Client: My target is a GFA family protein from unclassified Defluviimonas: MRYEAEVFLHNGYICPCTICQRSTGQPAEITVLIRAGTLRYLKDEPKYYVSSADGKRGFCGTCRSRIVWQALRPDDDWLTNLTVGTLDRPGEVRVTRHIYADTQLP

My starting nanobody, numbered sequentially like the target, is: QVQLQESGGGLVQAGGSLRLSCAASGHTSDIFGMGWFRQAPGKEREFVGAILVDYDMTSYADSVKDRFTISRDNAKNTVYLEMNNLKPEDTAVYYCAAVGYEYYYYSRFRYAKYWGQGTQVTVSS

Modelled complex:
């Protein structure tokens, strides 16, 4: 699976929420927002599941990597995040925020 | 804590224009996005549009697309709603809302933590 998108490289996030923990199997998800309307899948498309009332998450059907979070409601369905580990150059992302620190593991 | 204050509402003829302002004060560095909602009498509050402050990215409800524009000042403390070609169905109380970064994946402008008191917009035919 291949994709392209315009990514806000200086605005990476660490999200330690329990949905992010379970969906990645990691203590936190490292993720980045994209510019709305710029995500294009070049080969295959991810397989999605609704992970909460507010969002769905997509993964590669072949390798099972978690790829994308997509907001579902009309007032925020323009919001899309990509997992940093699935970018071609993940080291270019600067993590600038921790969110939901109250669920962060020790 | 963030406080929001709307201004700029009033009475306008159909086809006219208004500019609403929402001034944010307090701990404004925590704001991820600011948006506008409206509520007509007897109706549910509806989304009008929003801006993600640090990304300069906007979105609008279909009913106001191409007529309304959201912008912000250079200090990112004030968000504006420019309303053009107003119609009687735009009559409502307009509310400013703000969401913080702590609710990024659960960021629901409709359930935003911070709300203004609202400003009345009345469009006469």
């Amino acid at each position: 699976m291949r994709y392209e998108a315009e990514v806000f490289l200086h605005n990476g996030y660490i999200c330690p929420c329990t949905i992010c923990q379970r969906s990645t199997g990691q203590p936190a998800e490292i993720t980045v927002l994209i510019r709305a309307g710029t995500l294009r899948y070049l080969k295959d498309e991810p397989k999605y599941y609704v992970s909460s009332a507010d969002g769905k998450r997509g993964f590669c059907g072949t390798c099972r990597s978690r790829i994308v979070w997509q907001a579902l409601r009309p007032d925020d369905d323009w919001l899309t995040n990509l997992t940093v580990g699935t970018l071609d150059r993940p080291g270019e992302v600067r993590v600038t925020r921790h969110i939901y620190a109250d669920t962060q593991l020790p | 804590q963030v406080q929001l204050q709307e201004s700029g509402g009033g009475l306008v003829q159909a086809g006219g224009s208004l500019r609403l302002s929402c001034a944010a004060s307090g701990h404004t560095s925590d704001i991820f996005g600011m948006g506008w909602f409206r509520q007509a009498p007897g109706k549910e509050r509806e989304f009008v549009g929003a801006i993600l402050v640090d990304y300069d990215m906007t979105s609008y409800a279909d009913s106001v697309k191409d007529r309304f524009t959201i912008s912000r000042d250079n200090a990112k403390n004030t968000v504006y709603l420019e309303m053009n070609n107003l119609k009687p169905e735009d009559t409502a109380v307009y509310y400013c809302a703000a969401v913080g970064y702590e609710y990024y994946y659960y960021s629901r402008f409709r359930y935003a933590k911070y709300w203004g008191q609202g400003t009345q917009v009345t469009v006469s035919s």

Consultant: All structures and effects here are computed, with none measured by experiment.

Client: The first nanobody mutant combines p.Tyr101Trp and p.Tyr106Phe in CDR3. Tyr101 rests against target Tyr13 and Arg97, and Tyr106 against target Tyr100. I need a binder at least as good as the baseline, my best design so far. Does this clear that bar?

Consultant: Yes, it roughly matches it in the predictions, so the baseline stays. Trp101 keeps both partners, suggesting that another aromatic ring can serve there. Phe106 only grazes target Asp54.

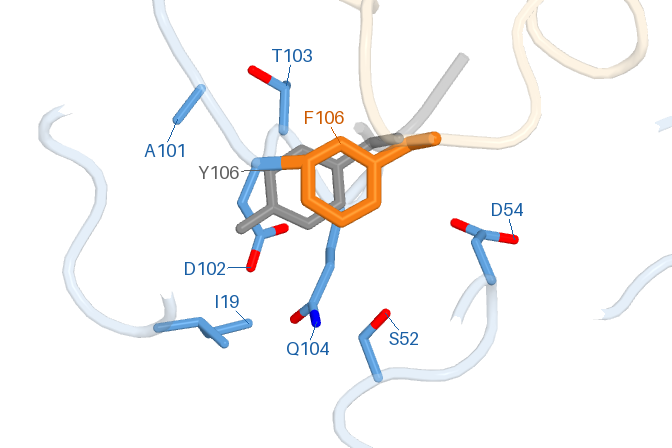
The p.Tyr106Phe site near target Ile19 and Asp54, with the old side chain gray, the new one orange and target residues blue. Dashes in these pictures mark polar contacts in a single prediction; the text goes by what most predictions agree on, which may be fewer bonds.

Client: In CDR2, Leu52 touches target Trp78 and Leu79, while Tyr55 meets target Phe8, Asn11 and Leu33 and hydrogen-bonds to Tyr13. Does p.Leu52Met with p.Tyr55Val retain less affinity?

Consultant: No, it is predicted to hold far more, and becomes the baseline. Met52 keeps only Trp78 and Val55 only Phe8, but binder Ser29, Phe32 and Asp54 gain contacts with target Arg97, Leu79 and Asn11, respectively. Less bulk at 55 may let the loops settle closer.

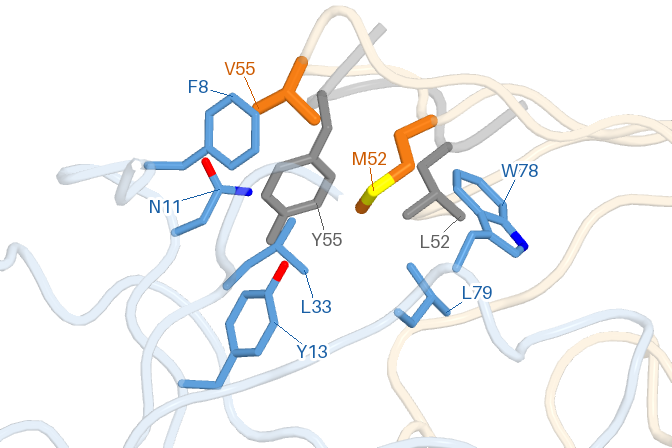
Mutations p.Leu52Met and p.Tyr55Val, with target Phe8, Tyr13, Trp78 and Leu79.

Client: Val55 sits against target Phe8, and CDR3's Ser107 brushes target Asp54. Do p.Val55Phe and p.Ser107Asn improve complementarity?

Consultant: No, predicted binding worsens sharply, and no reliable pose emerges. Restoring a ring at 55 may crowd the site, though Asn107 could also contribute.

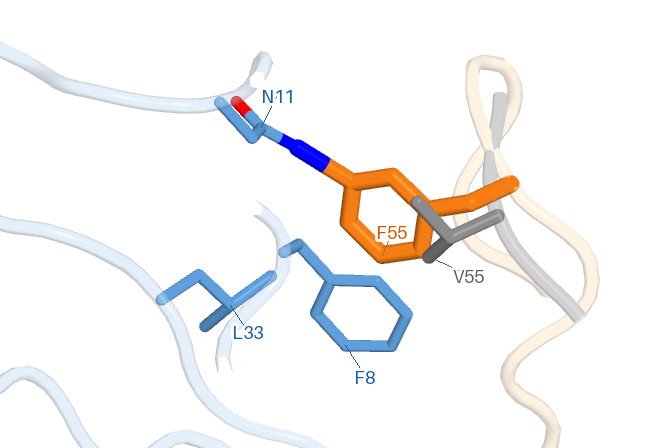
Mutation p.Val55Phe, with target Phe8, Asn11 and Leu33.

Client: CDR3's Tyr105 nestles among target Cys15, Cys20, Trp69 and Ile99 and hydrogen-bonds to Glu29 and Thr31. Is p.Tyr105Ser, with p.Val55Asn beside target Phe8, an upgrade or a downgrade?

Consultant: A large predicted downgrade. Asn55 still meets Phe8, but the pose shifts and Ser105 bonds to target Asp76 instead. Serine probably cannot span the hydrophobic patch to reach tyrosine's polar partners.

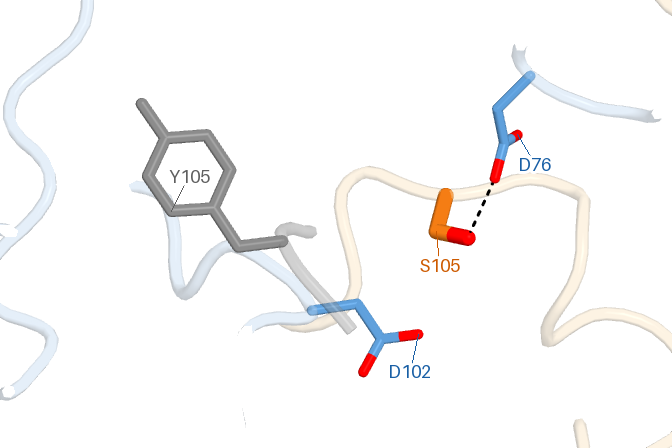
Mutation p.Tyr105Ser, with the old binder laid onto the new pose near target Asp76 and Asp102.

Client: CDR2's Met57 touches target Phe8, Leu33, Arg35, Ala36 and Trp78, and Ser59 also meets Trp78. Explain whether p.Met57Phe with p.Ser59Tyr gains or loses affinity.

Consultant: It loses a great deal of predicted affinity, and its placement is uncertain. Two rigid rings may not fit where flexible methionine and small serine do.

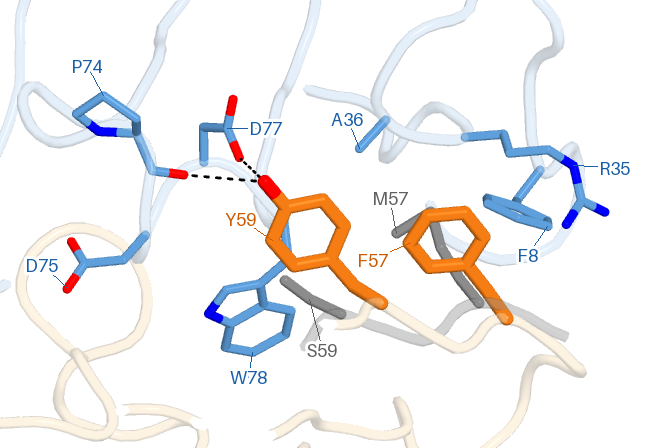
Mutations p.Met57Phe and p.Ser59Tyr, with target Phe8, Arg35, Ala36 and Trp78.

Client: The backbone of CDR2's Asp56 hydrogen-bonds to target Arg35, and Tyr106 lies against target Cys17, Ile19 and Tyr100. Does p.Asp56Gln with p.Tyr106Leu at least equal the baseline?

Consultant: No, it is predicted to fall short. Gln56 has no lasting contact, and Leu106 merely skims target Asp54, Ala101 and Thr103. The lost Arg35 bond involves backbone, so glutamine may act through loop shape.

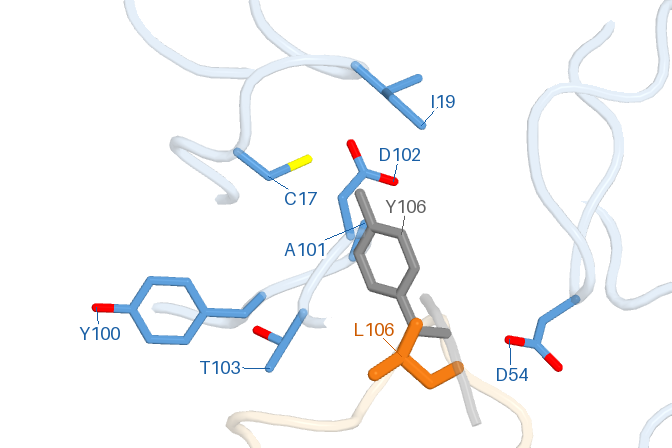
Mutation p.Tyr106Leu, with target Cys17, Ile19, Asp54 and Tyr100.

Client: CDR1's Ser29 makes a backbone hydrogen bond to target Arg97, and Tyr101 contacts target Tyr13, Arg97 and Ile99. Does p.Ser29Tyr with p.Tyr101Val retain less affinity?

Consultant: Yes, it retains less in the model. Tyr29 preserves the bond, but Val101 reaches only Arg97, and binder Phe32 leaves target Leu79. Valine seems too short to replace the ring.

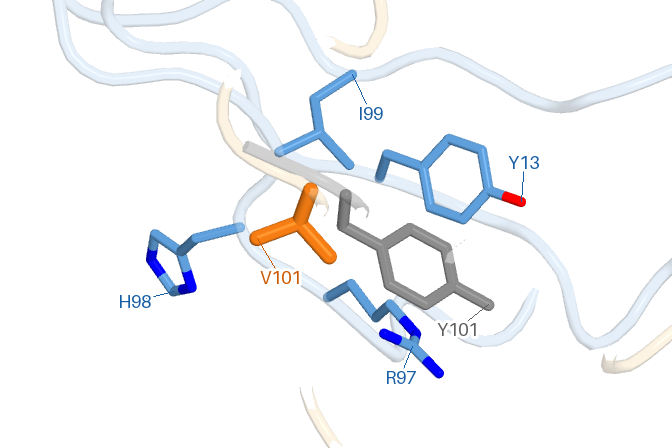
Mutation p.Tyr101Val, with target Tyr13, Arg97 and Ile99.

Client: CDR3's Glu102 and Tyr103 only graze target Ile99. Do p.Glu102Gln and p.Tyr103Lys improve complementarity?

Consultant: No, computed binding worsens. Both new residues brush target Tyr100, and Gln102 also Ala101. Such light contacts do not explain the loss.

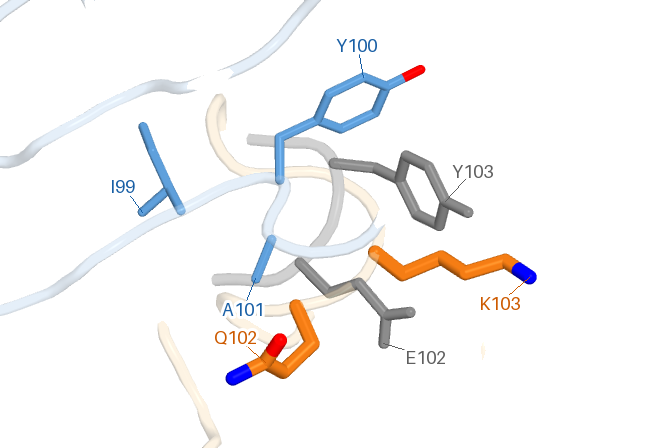
Mutations p.Glu102Gln and p.Tyr103Lys, with target Ile99, Tyr100 and Ala101.

Client: In CDR3, Arg108 leans on target Trp69 and forms a salt bridge with Asp76, while Arg110 sits near the like-charged target Arg73. Is p.Arg108His with p.Arg110Pro an upgrade or a downgrade?

Consultant: A predicted downgrade. His108 hydrogen-bonds to target Asp54 and touches Arg73, while Pro110 meets target Asp75. Removing the repulsion apparently does not make up for the lost contacts or a stiffer backbone at 110.

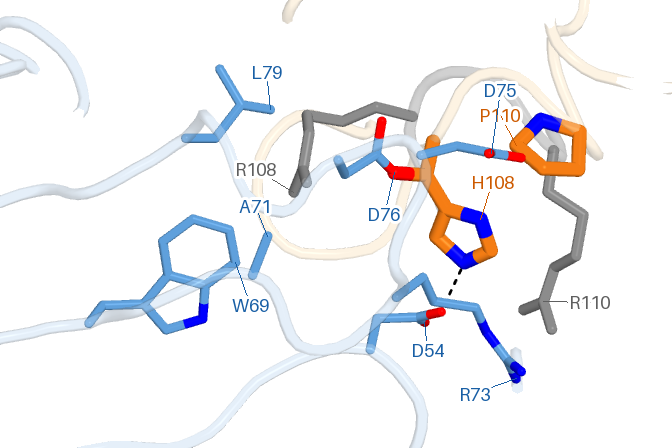
Mutations p.Arg108His and p.Arg110Pro, with target Asp54, Arg73, Asp75 and Asp76.

Client: CDR2's Ala50 touches target Trp78, and Tyr105 occupies its site by target Cys15, Cys20 and Trp69. Does p.Ala50Ser with p.Tyr105Asn gain or lose affinity?

Consultant: It loses predicted affinity. The pose moves, Ser50 hardly reaches Trp78, and Asn105 only skims target Ala71 and Leu79. Again, a small polar residue seems unable to anchor position 105.

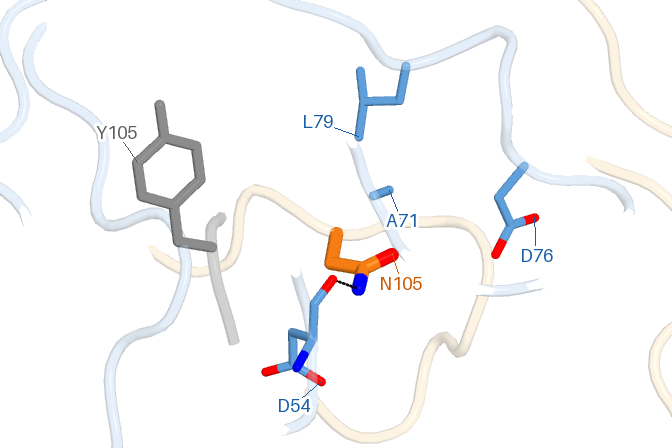
Mutation p.Tyr105Asn, with the old binder laid onto the new pose near target Ala71 and Leu79.

Client: Tyr103 brushes target Ile99. Its CDR3 neighbour Tyr104 contacts target Tyr13, Trp69, Leu79 and Ile99 and hydrogen-bonds to Asn81. Does p.Tyr103Leu with p.Tyr104Asn clear the baseline's bar?

Consultant: No, it falls far short in the predictions. Leu103 makes a backbone bond with target Tyr100, and Asn104 rests against that same residue. Vacating tyrosine's largely hydrophobic site is the likely cost.

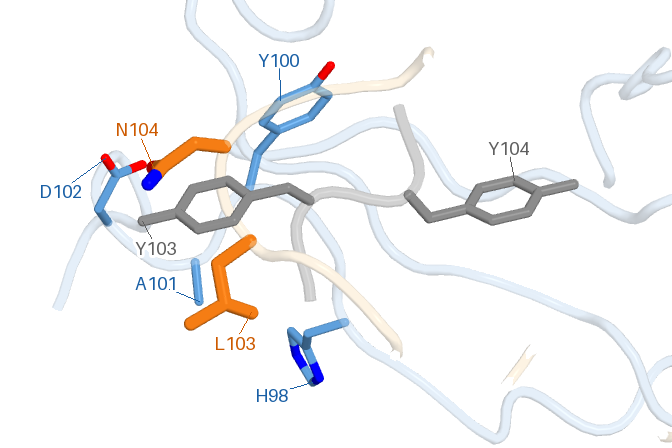
Mutations p.Tyr103Leu and p.Tyr104Asn, with the old binder laid onto the new pose near target His98 and Tyr100.

Client: Arg108 pairs with target Asp76, and Phe109 beside it touches target Trp78. Does p.Arg108Glu with p.Phe109Leu retain less affinity?

Consultant: Yes, it is expected to retain less. Glu108 meets target Arg73 but brings negative charge near target Asp54, and Leu109 makes no steady contact. Repulsion and lost aromatic packing could both matter.

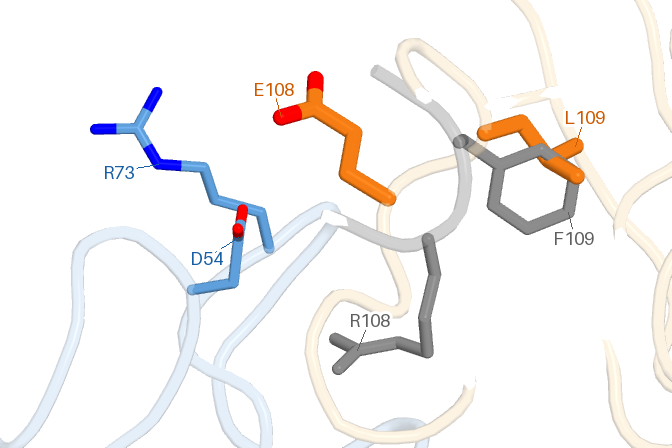
Mutations p.Arg108Glu and p.Phe109Leu, with the old binder laid onto the new pose near target Asp54 and Arg73.

Client: CDR1's Phe32 rests on target Leu79, and Tyr101 on target Tyr13, Arg97 and Ile99. Do p.Phe32Asn and p.Tyr101Ile improve complementarity?

Consultant: No, modelled binding worsens. Asn32 hydrogen-bonds to Arg97, but Ile101 only grazes the three partners, and binder Tyr104 loses target Asn81. The new polar contact seems a poor trade for two rings.

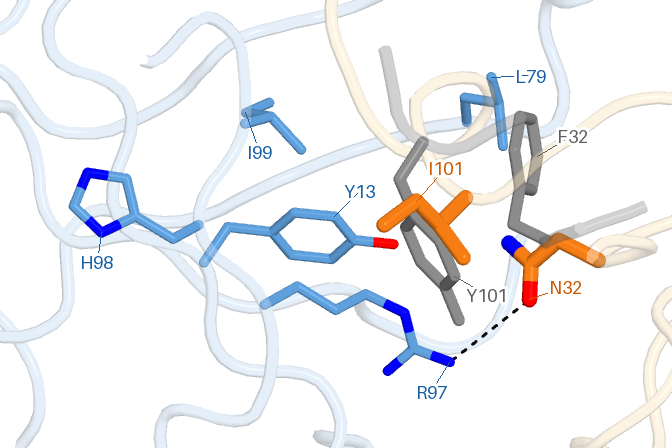
Mutations p.Phe32Asn and p.Tyr101Ile, with target Tyr13, Leu79, Arg97 and Ile99.

Client: Tyr104 bonds to target Asn81 amid its hydrophobic partners, and Arg108 bridges to target Asp76. Is p.Tyr104Asn with p.Arg108Lys an upgrade or a downgrade?

Consultant: A steep predicted downgrade. Asn104 just brushes target Tyr100, Lys108 touches Asp76 without a salt bridge, and binder Tyr105 loses target Cys20 and Glu29. Both mutants carrying Asn104 fare very poorly, which implicates the missing tyrosine.

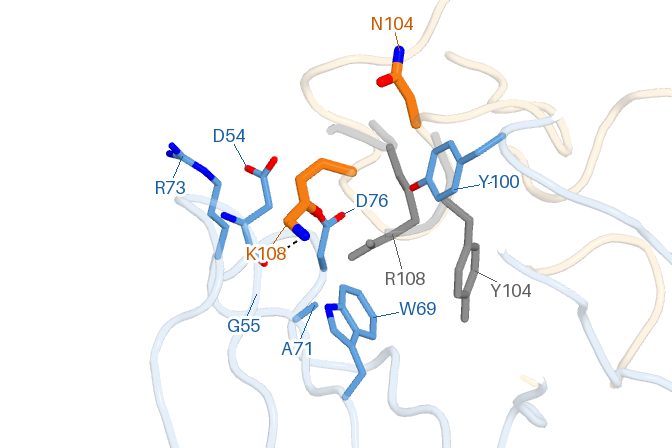
Mutations p.Tyr104Asn and p.Arg108Lys, with target Trp69, Asp76 and Tyr100.

Client: Val55 meets target Phe8, and Tyr105 bonds to target Glu29 and Thr31. Does p.Val55Tyr with p.Tyr105Gly gain or lose affinity?

Consultant: It loses heavily in the predictions, with no dependable pose. Bulk returns at 55 while glycine removes the side chain at 105, and either could be responsible.

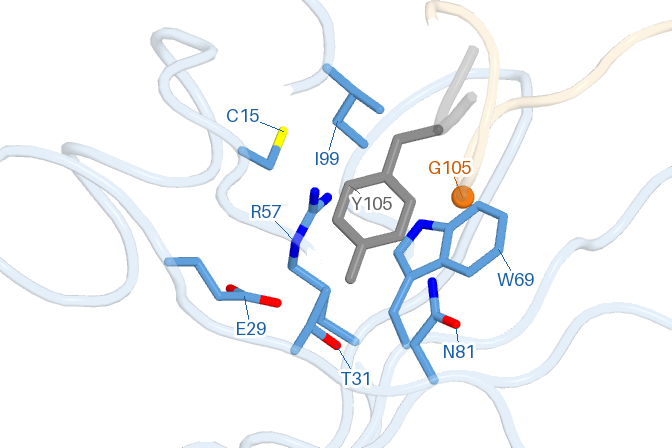
Mutation p.Tyr105Gly, with target Cys15, Glu29, Thr31 and Trp69.

Client: Tyr101 lies against target Tyr13, Arg97 and Ile99, and Phe109 against target Trp78. Is p.Tyr101Arg with p.Phe109Tyr at least as good as the baseline?

Consultant: No, it is predicted to fall well short. Arg101 only skims target His98 and Ile99, and Tyr109 has no persistent contact. Arginine may be unwelcome beside Arg97, and the added hydroxyl may not fit at 109.

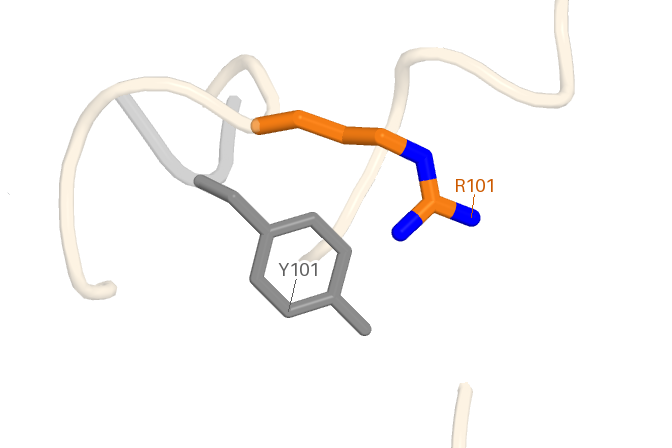
Mutation p.Tyr101Arg, with the old binder laid onto the new pose and no target residue close enough to draw.

Client: Met52 touches target Trp78, and Glu102 grazes target Ile99. Does p.Met52Leu with p.Glu102Ser retain less affinity?

Consultant: No, it holds more in the model and becomes the baseline. Leu52 reaches both Trp78 and Leu79, while Ser102 brushes Ile99 and Tyr100. Binder Asp54 swaps target Asn11 for a salt bridge with Arg97, and binder Arg108 loses its bridge to Asp76. Either mutation may help, but leucine's return suggests that Val55 drove the earlier gain.

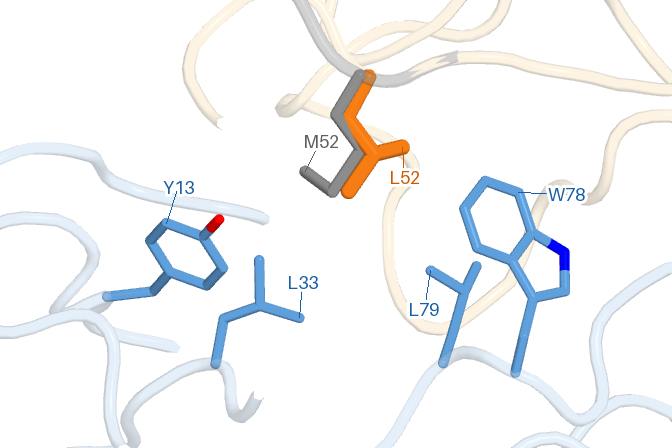
Mutation p.Met52Leu, with target Trp78 and Leu79.

Client: CDR3's Val99 has no steady target contact, and Arg108 now simply rests against target Trp69 and Asp76. Do p.Val99Ala and p.Arg108Pro improve complementarity?

Consultant: Yes, predicted binding improves, and this becomes the baseline. Ala99 stays off the target, while Pro108 meets Asp76 and Leu79. Binder Ser107 gains a hydrogen bond to target Asp54, and Tyr104 regains target Leu79, though Leu52 loses it. Proline may hold the loop in a suitable shape that histidine, glutamate and lysine do not, but Ala99 could share the credit.

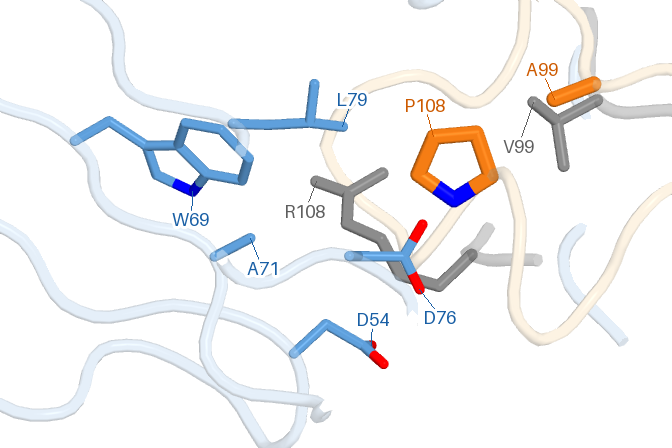
Mutations p.Val99Ala and p.Arg108Pro, with target Asp54, Trp69, Asp76 and Leu79.

Client: Val55 touches target Phe8, and Tyr101 touches target Tyr13 and Arg97. Is p.Val55Arg with p.Tyr101Asn an upgrade or a downgrade?

Consultant: A large predicted downgrade. Arg55 keeps Phe8, but Asn101 only grazes target His98, the pose shifts, and binder Tyr104 loses target Tyr13 and Trp69. The ring at 101 may help position its neighbours.

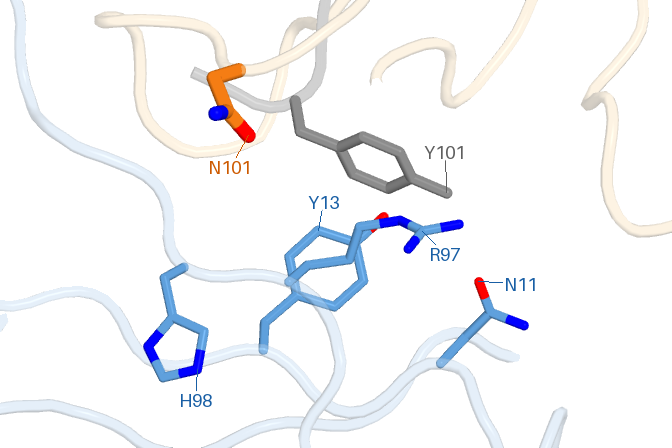
Mutation p.Tyr101Asn, with target Tyr13, Arg97 and His98.

Client: Which design is best overall?

Consultant: The one carrying p.Tyr55Val, p.Val99Ala, p.Glu102Ser and p.Arg108Pro, with a confidently modelled interface and far better predicted binding than the start: QVQLQESGGGLVQAGGSLRLSCAASGHTSDIFGMGWFRQAPGKEREFVGAILVDVDMTSYADSVKDRFTISRDNAKNTVYLEMNNLKPEDTAVYYCAAAGYSYYYYSPFRYAKYWGQGTQVTVSS

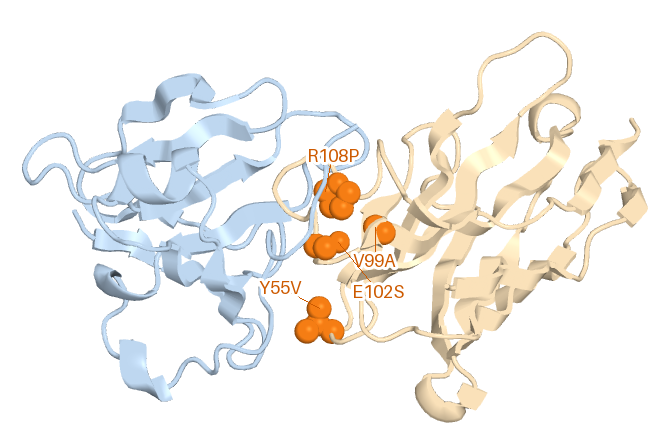
The final complex, with the target pale blue, the binder pale orange and side chains that differ from the start as orange spheres.

Client: What does this target want from a binder?

Consultant: The predictions favor aromatic CDR3 anchors: Tyr104 among target Tyr13, Trp69, Leu79 and Asn81, and Tyr105 by target Cys15 and Cys20, its hydroxyl able to reach Glu29 and Thr31. Binder position 101 suits tyrosine or tryptophan against target Tyr13 and Arg97.

Around target Trp78, they favor binder Ala50, Leu52, Met57, Ser59 and Phe109, with Phe32 on neighbouring target Leu79. Compact, hydrophobic Val55 suits target Phe8, binder Asp54 complements target Arg97, and binder position 108 can take proline without needing a salt bridge.

They argue against shrinking the anchors, putting bulk at 55, enlarging 57 and 59 together, or placing like charges near target Asp54 and Arg97. Since every mutant changes two positions, these individual preferences remain inferences.